A glutamate on a short helix stood out at this site on the (S)-ureidoglycine aminohydrolase cupin domain-containing protein from Roseobacteraceae. Several side chains of a 112-residue nanobody gathered around it, while others reached nearby strands and loops.

Target: MTAAAGQGAFCPQTDIPNPETPMSLLVPLDPSPDFAPKEATAAPERLLEGAPSFKTWELDTALAEAAKWGKIRTGIWEATAGKTISIKGETFEFCHILSGRCEISEDGGETHVFGAGDSFVMKPGFTGSRNTLETVKKIFVIAS

Starting nanobody: EVQLVESGGGLVQAGGSLRLSCVASGIGDPLKFVAWYRQPPGNERDWVATIYRTDTRFADSVKGRFTVSRDNAKNTLYLQMNSLEPEDTATYYCWDLTRKIWGQGTLVTVSS

Predicted starting complex, target first:
């Protein structure tokens, strides 16, 4: 008897590992990503001190195609010690520091020190510098 | 409308000097964050110098030979190039880091 209806009643497996879960619109952020980052060094025109290197893990770059607000980038970023110019132009950036220590200096304003557990925002129009004192790892959200 | 215009390029013998200007028009604020770049014939643009507020940084290849200054009243940045070498032959551009605009460029030719 080939009518084992119980086995034949399973939904076919798709390429999704759990076929009972639709493509999730909830995307967890892993502060220790297991995929290769994009690596970079400071652009020469922005470098002020040291030779910092950067690693970027883009964890979710999807944009709502019909959204009236621009592109949203989320991810993990690391920077080694060094000082660079920071110019946001028309971008908004939220940062949460996971580890390390840095100074953010606003032109015409004050310098702030941030370490693990601290969060801050750089609004559109921000100009200044970032001095990474101890290798920084942060969560970022950038809207542009 | 904001524009950057470089000038002061020309033909000069090796060992000579030139002073380039980068004039900004259409802005109310002084130029604060500017980089100089150069593009040798048939090559990519190379970074030459950064001017950030009162700080300056230079590429190793020009360090000690090039200096920068500014005249905020005229919204003008200067690149003084001394002890020029044939390798300095390029079109020189200023780049406004804040507004992300290039000047049109000025050609420098250094003959041996």
């Amino acid at each position: 008897m080939t009518a084992a209806a119980g086995q034949g009643a399973f939904c076919p497996q798709t390429d999704i590992p759990n076929p009972e879960t639709p493509m999730s619109l909830l995307v967890p952020l892993d502060p220790s990503p297991d995929f290769a980052p994009k690596e970079a060094t400071a652009a020469p025109e922005r470098l002020l001190e040291g030779a910092p290197s950067f690693k970027t893990w883009e964890l979710d770059t999807a944009l709502a195609e019909a959204a009236k607000w621009g592109k949203i980038r989320t991810g993990i970023w690391e920077a080694t010690a060094g000082k660079t110019i920071s110019i946001k132009g028309e971008t908004f950036e939220f940062c949460h520091i996971l580890s390390g220590r840095c100074e953010i200096s606003e032109d015409g304003g004050e310098t702030h020190v941030f370490g693990a557990g601290d969060s801050f925002v750089m609004k559109p129009g921000f100009t200044g510098s970032r001095n990474t004192l101890e290798t920084v790892k942060k969560i970022f959200v950038i809207a542009s | 409308e904001v524009q950057l215009v470089e000038s002061g390029g020309g033909l000069v013998q090796a060992g000579g000097s030139l002073r380039l200007s980068c004039v900004a028009s259409g802005i109310g604020d002084p130029l604060k964050f500017v980089a100089w770049y150069r593009q040798p014939p048939g090559n990519e643009r190379d970074w030459v110098a950064t001017i950030y507020r009162t700080d300056t940084r230079f590429a190793d290849s020009v360090k000690g030979r090039f200096t920068v200054s500014r005249d905020n009243a005229k919204n003008t940045l200067y690149l003084q190039m001394n002890s020029l070498e044939p390798e300095d032959t390029a079109t020189y551009y200023c780049w406004d880091l804040t507004r992300k605009i290039w000047g049109q460029g000025t050609l420098v030719t250094v003959s041996s």

Residues are numbered sequentially along each chain, not by an antibody scheme. The glutamate, target E45, met binder Y37, W47, T50 and L97. Beyond it, the target offered hydrophobic L47, L48, I85 and I87 and an acidic loop residue, D107. All structures and effects on binding were computed rather than measured.

The first mutant carried T98I in CDR3, where the threonine only grazed target I87. This replacement was predicted to improve binding and became the running best. The isoleucine rested against target T127, and binder K32 gained a salt bridge to target D107, while binder Y52 lost its hydrogen bond there. The larger, nonpolar side chain probably reached the strand more effectively.

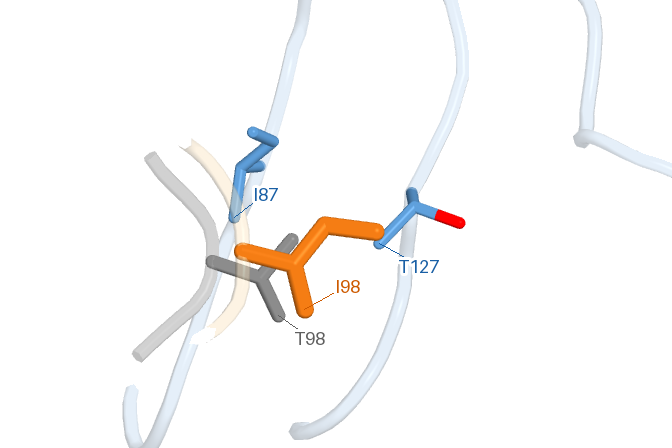
T98I beside target I87 and T127, with the old side chain gray, the new one orange and target residues blue. Throughout, dashed lines are the polar contacts of just the one model drawn; the text counts only contacts that most of the models share.

F33I replaced a CDR1 phenylalanine that now lay against target D107 and T127. The mutant was predicted to bind more tightly, so F33I joined T98I in the running best. The isoleucine met target I85 and I87, and binder Y52 hydrogen-bonded to target D107 and the G128 backbone, although binder K32 lost its salt bridge. An aliphatic group among isoleucines plausibly fitted better than a ring beside a carboxylate.

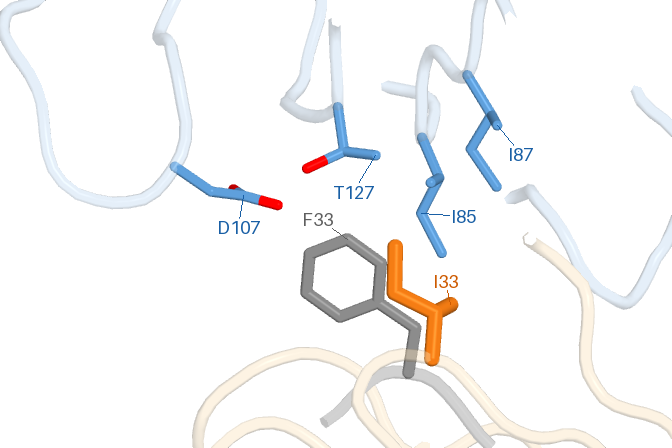
F33I with target I85, I87, D107 and T127.

In CDR2, R53K exchanged an arginine that formed a salt bridge with target D107. Predicted binding was essentially unchanged, and arginine stayed. Lysine made the same bridge, suggesting that either positive group could serve.

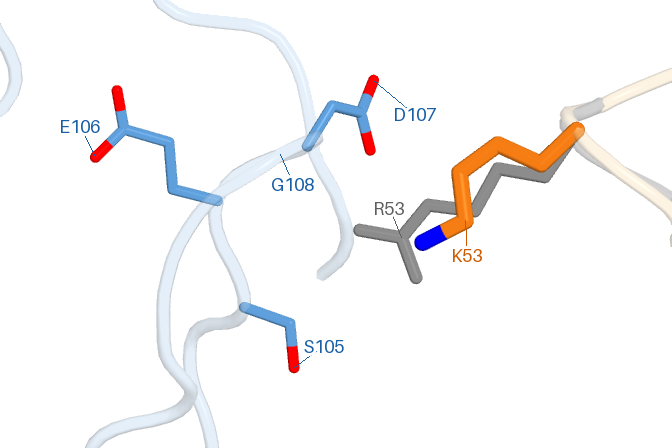
R53K near target S105, E106, D107 and G108.

Y52L replaced the neighboring tyrosine, which touched target L48, I85 and S129 and hydrogen-bonded to D107 and the G128 backbone. Predicted binding was sharply reduced. Leucine reached only target I85, presumably because it lacked both the length of the ring and its hydroxyl.

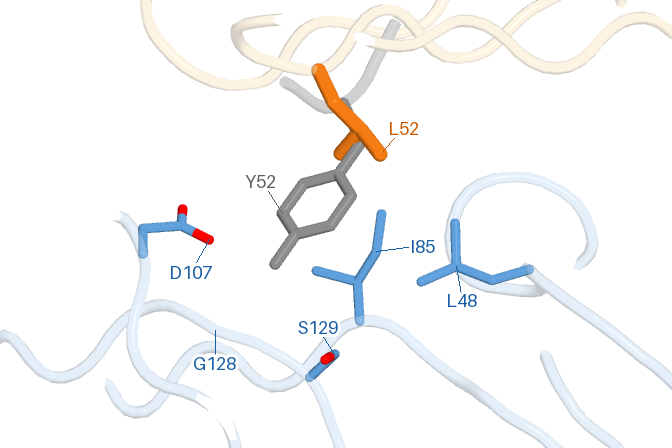
Y52L with target L48, I85, D107, G128 and S129.

Y52N put a small amide in place of the same tyrosine. It was predicted to impair binding, though less severely than leucine. Asparagine scarcely reached target I85, and binder R53 lost its bridge to target D107. Polarity without reach apparently could not stand in for tyrosine.

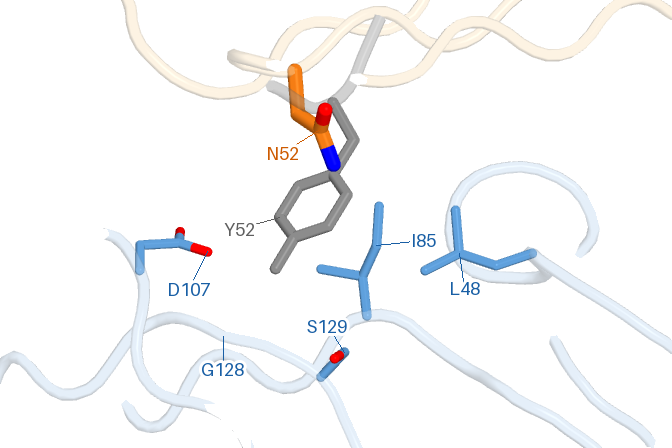
Y52N among target L48, I85, D107, G128 and S129.

Farther along CDR2, R57M changed an arginine lying against target L47 and L48. This made little difference to predicted binding, and the running best was retained. Methionine contacted target R46 and L48, which suggested that a long, flexible chain mattered more here than charge.

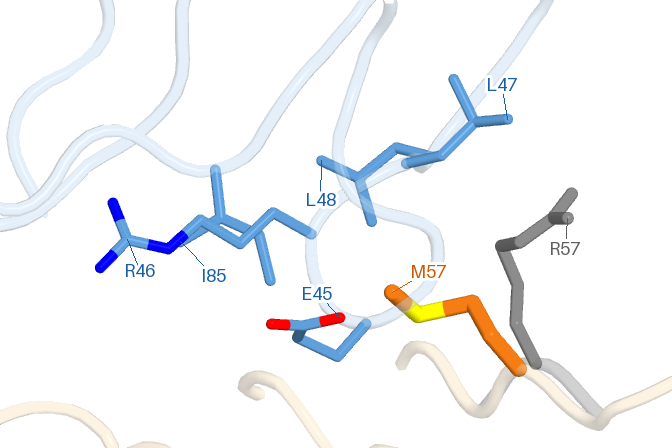
R57M beside target E45, R46, L47, L48 and I85.

Y52V substituted valine for the tyrosine spanning target L48, I85 and D107. The mutant was predicted to bind far more weakly. Like leucine, valine kept only the contact with target I85, so hydrophobicity alone again seemed insufficient.

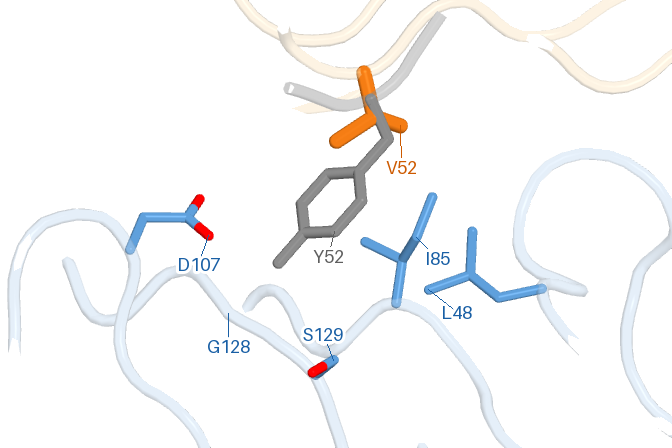
Y52V with target L48, I85, D107, G128 and S129.

R57W placed an indole where arginine met target L47 and L48. It was predicted to diminish binding. Tryptophan nevertheless touched target E45 through L48 and I85, and hydrogen-bonded to the target backbone at P44 and L47. Meanwhile, binder Y52 lost contact with target S129, and binder L97 with target E45. The bulky ring may have made its contacts at the expense of the surrounding fit.

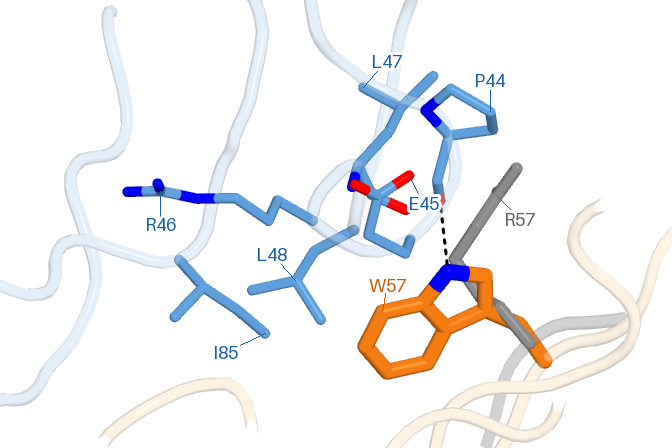
R57W alongside target P44 through L48 and I85.

T50F enlarged a CDR2 threonine that touched target E45 and hydrogen-bonded to its backbone. Predicted binding was greatly reduced. Phenylalanine spread over target P44, E45, L47, L48 and I85, but the hydrogen bond was gone. Loss of that bond, crowding by the ring, or both may have outweighed the added contact.

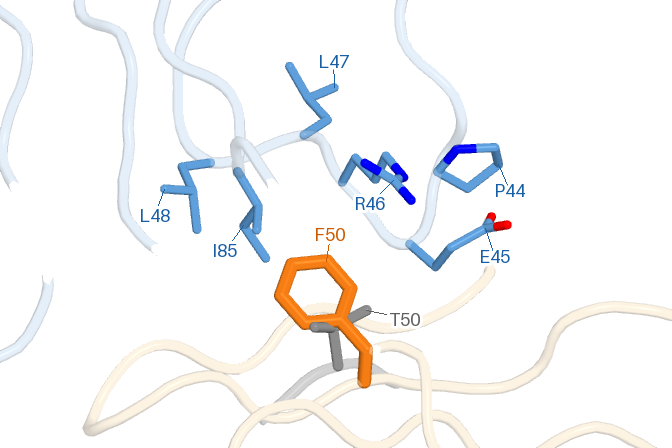
T50F facing target P44 through L48 and I85.

R57G removed the side chain that covered target L47 and L48. This mutant was predicted to bind much more weakly. Glycine made no lasting contact, and binder Y52 lost its hold on target S129 and the G128 backbone. Besides uncovering the leucines, glycine may have loosened CDR2.

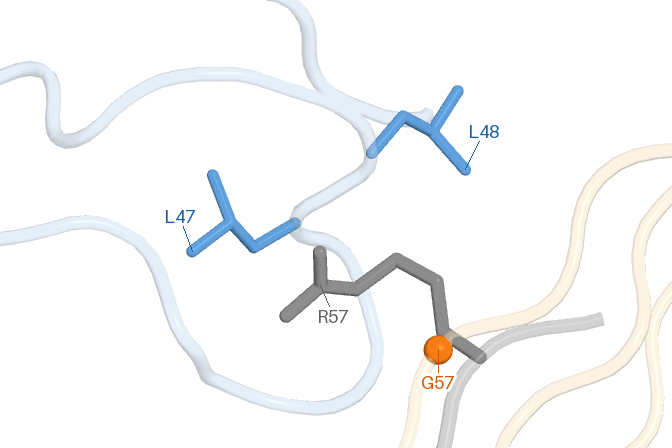
R57G with target L47 and L48.

The next mutant combined T50S, Y52P and L97W. The threonine had bonded to the backbone of target E45, the tyrosine had stretched from target L48 to D107, and the leucine had touched target E45 and I87. Together the replacements were predicted to impair binding severely. No reliable bound arrangement emerged, so contacts could not explain the result. Losing the tyrosine was a plausible contributor, but its effect could not be separated from the others.

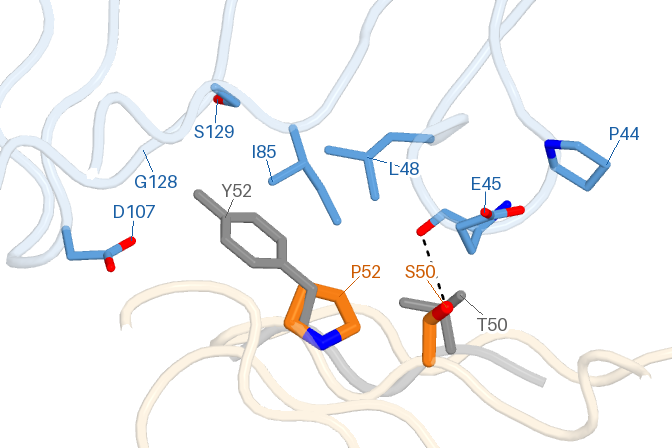
Y52P and T50S with target P44, E45, L48, I85, D107, G128 and S129.

Another combination, K32R, D55Y and K100D, changed one residue in each CDR, none of them in stable contact with the target. It was predicted to boost binding, and all three replacements entered the running best. Binder R32 formed a salt bridge with target D107 and a hydrogen bond to T127. Binder Y55 lay against target L48, E49 and K83, hydrogen-bonding to the latter two, while binder D100 still made no steady contact. Elsewhere, binder W95 met target E45, and binder R57 bonded to the backbone of target P44. The new arginine and tyrosine contacts offered a likely explanation, although no replacement was tested alone.

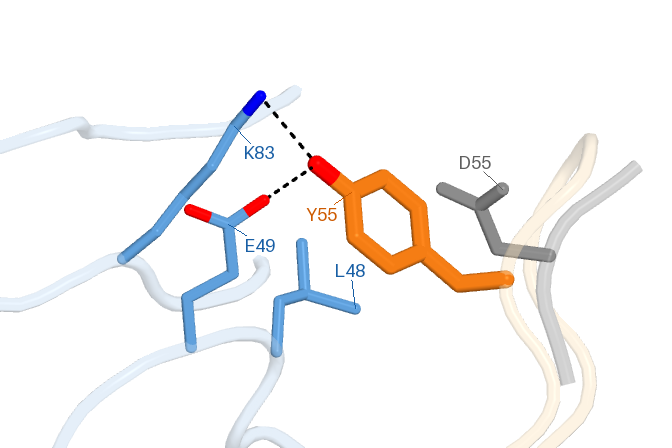
D55Y beside target L48, E49 and K83.

R53K was then made in this new background, where the arginine still paired with target D107. Predicted binding stayed about the same, and the replacement was not kept. Lysine again preserved the salt bridge, consistent with a need for charge more than for a particular shape.

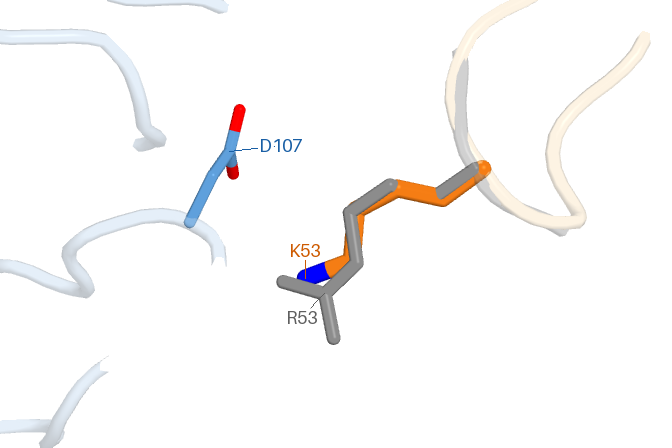
R53K with target D107.

R53P put proline in place of that same partner of target D107. Predicted binding was reduced. Proline had no consistent contact with the target, and binder Y55 no longer lay against target E49. The missing salt bridge probably contributed, and proline may also have altered the loop backbone.

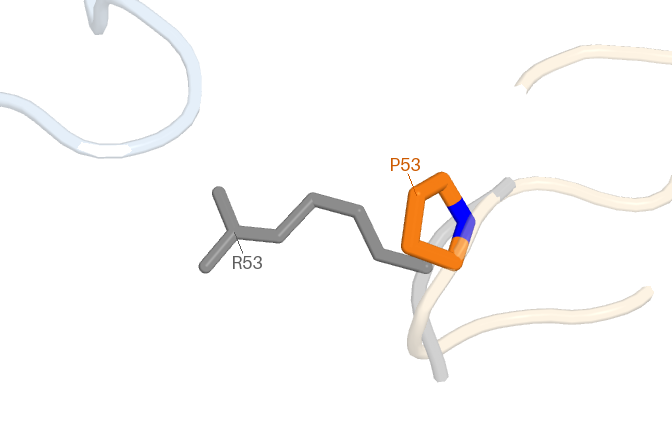
R53P, with the earlier binder superimposed on the new pose and no target residue near enough to draw.

I33R introduced a charge where isoleucine contacted target I85 and I87. The mutant was predicted to bind more weakly. Binder R33 left that hydrophobic pair for a salt bridge with target D107, while binder R32 lost its bonds to target D107 and T127. The adjacent arginines apparently competed for one carboxylate, so nonpolar contact was given up for little return.

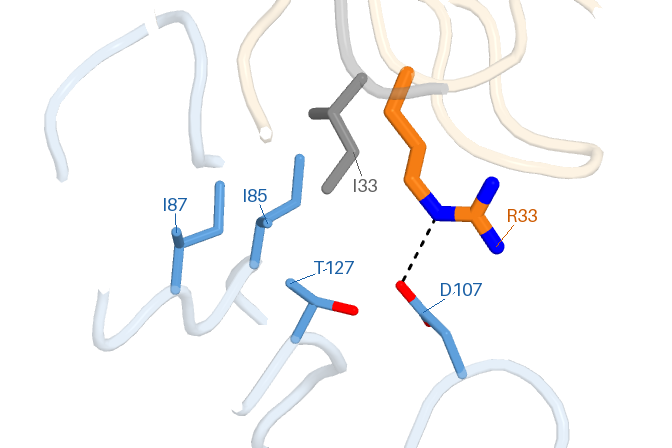
I33R among target I85, I87, D107 and T127.

The best design overall carried K32R, F33I, D55Y, T98I and K100D. It was predicted to bind far more tightly than the starting nanobody, with a confidently modelled interface.

Final nanobody: EVQLVESGGGLVQAGGSLRLSCVASGIGDPLRIVAWYRQPPGNERDWVATIYRTYTRFADSVKGRFTVSRDNAKNTLYLQMNSLEPEDTATYYCWDLIRDIWGQGTLVTVSS

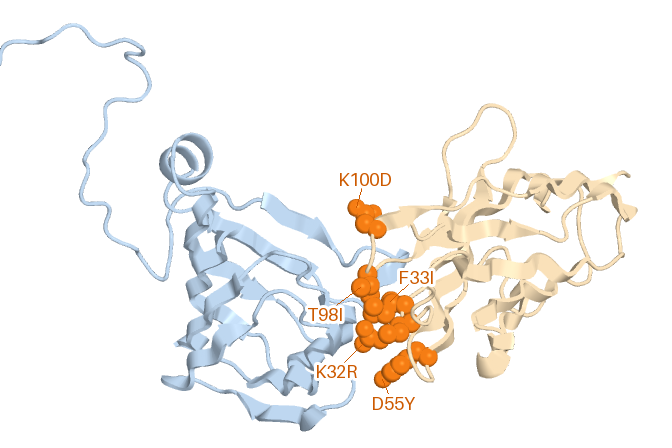
The final complex, with the target pale blue, the binder pale orange and side chains that differ from the start as orange spheres.

The predictions favored a binder with tyrosine at 52, its ring against target L48 and I85 and its hydrogen bonds reaching D107 and G128. Around target E45, they favored small, hydrogen-bonding T50 over phenylalanine, alongside binder Y37, W47, W95 and L97, none of which was varied alone. Target D107 was best served by arginine or lysine at binder 53, and target I85 and I87 by isoleucine at binder 33. Isoleucine also suited binder 98, and a long, flexible chain suited 57. Binder R32 and Y55 extended the interface and were favored as a set with D100. The predictions argued against shorter side chains at 52, large rings at 50 or 57, glycine at 57, proline at 53 and a competing arginine at 33.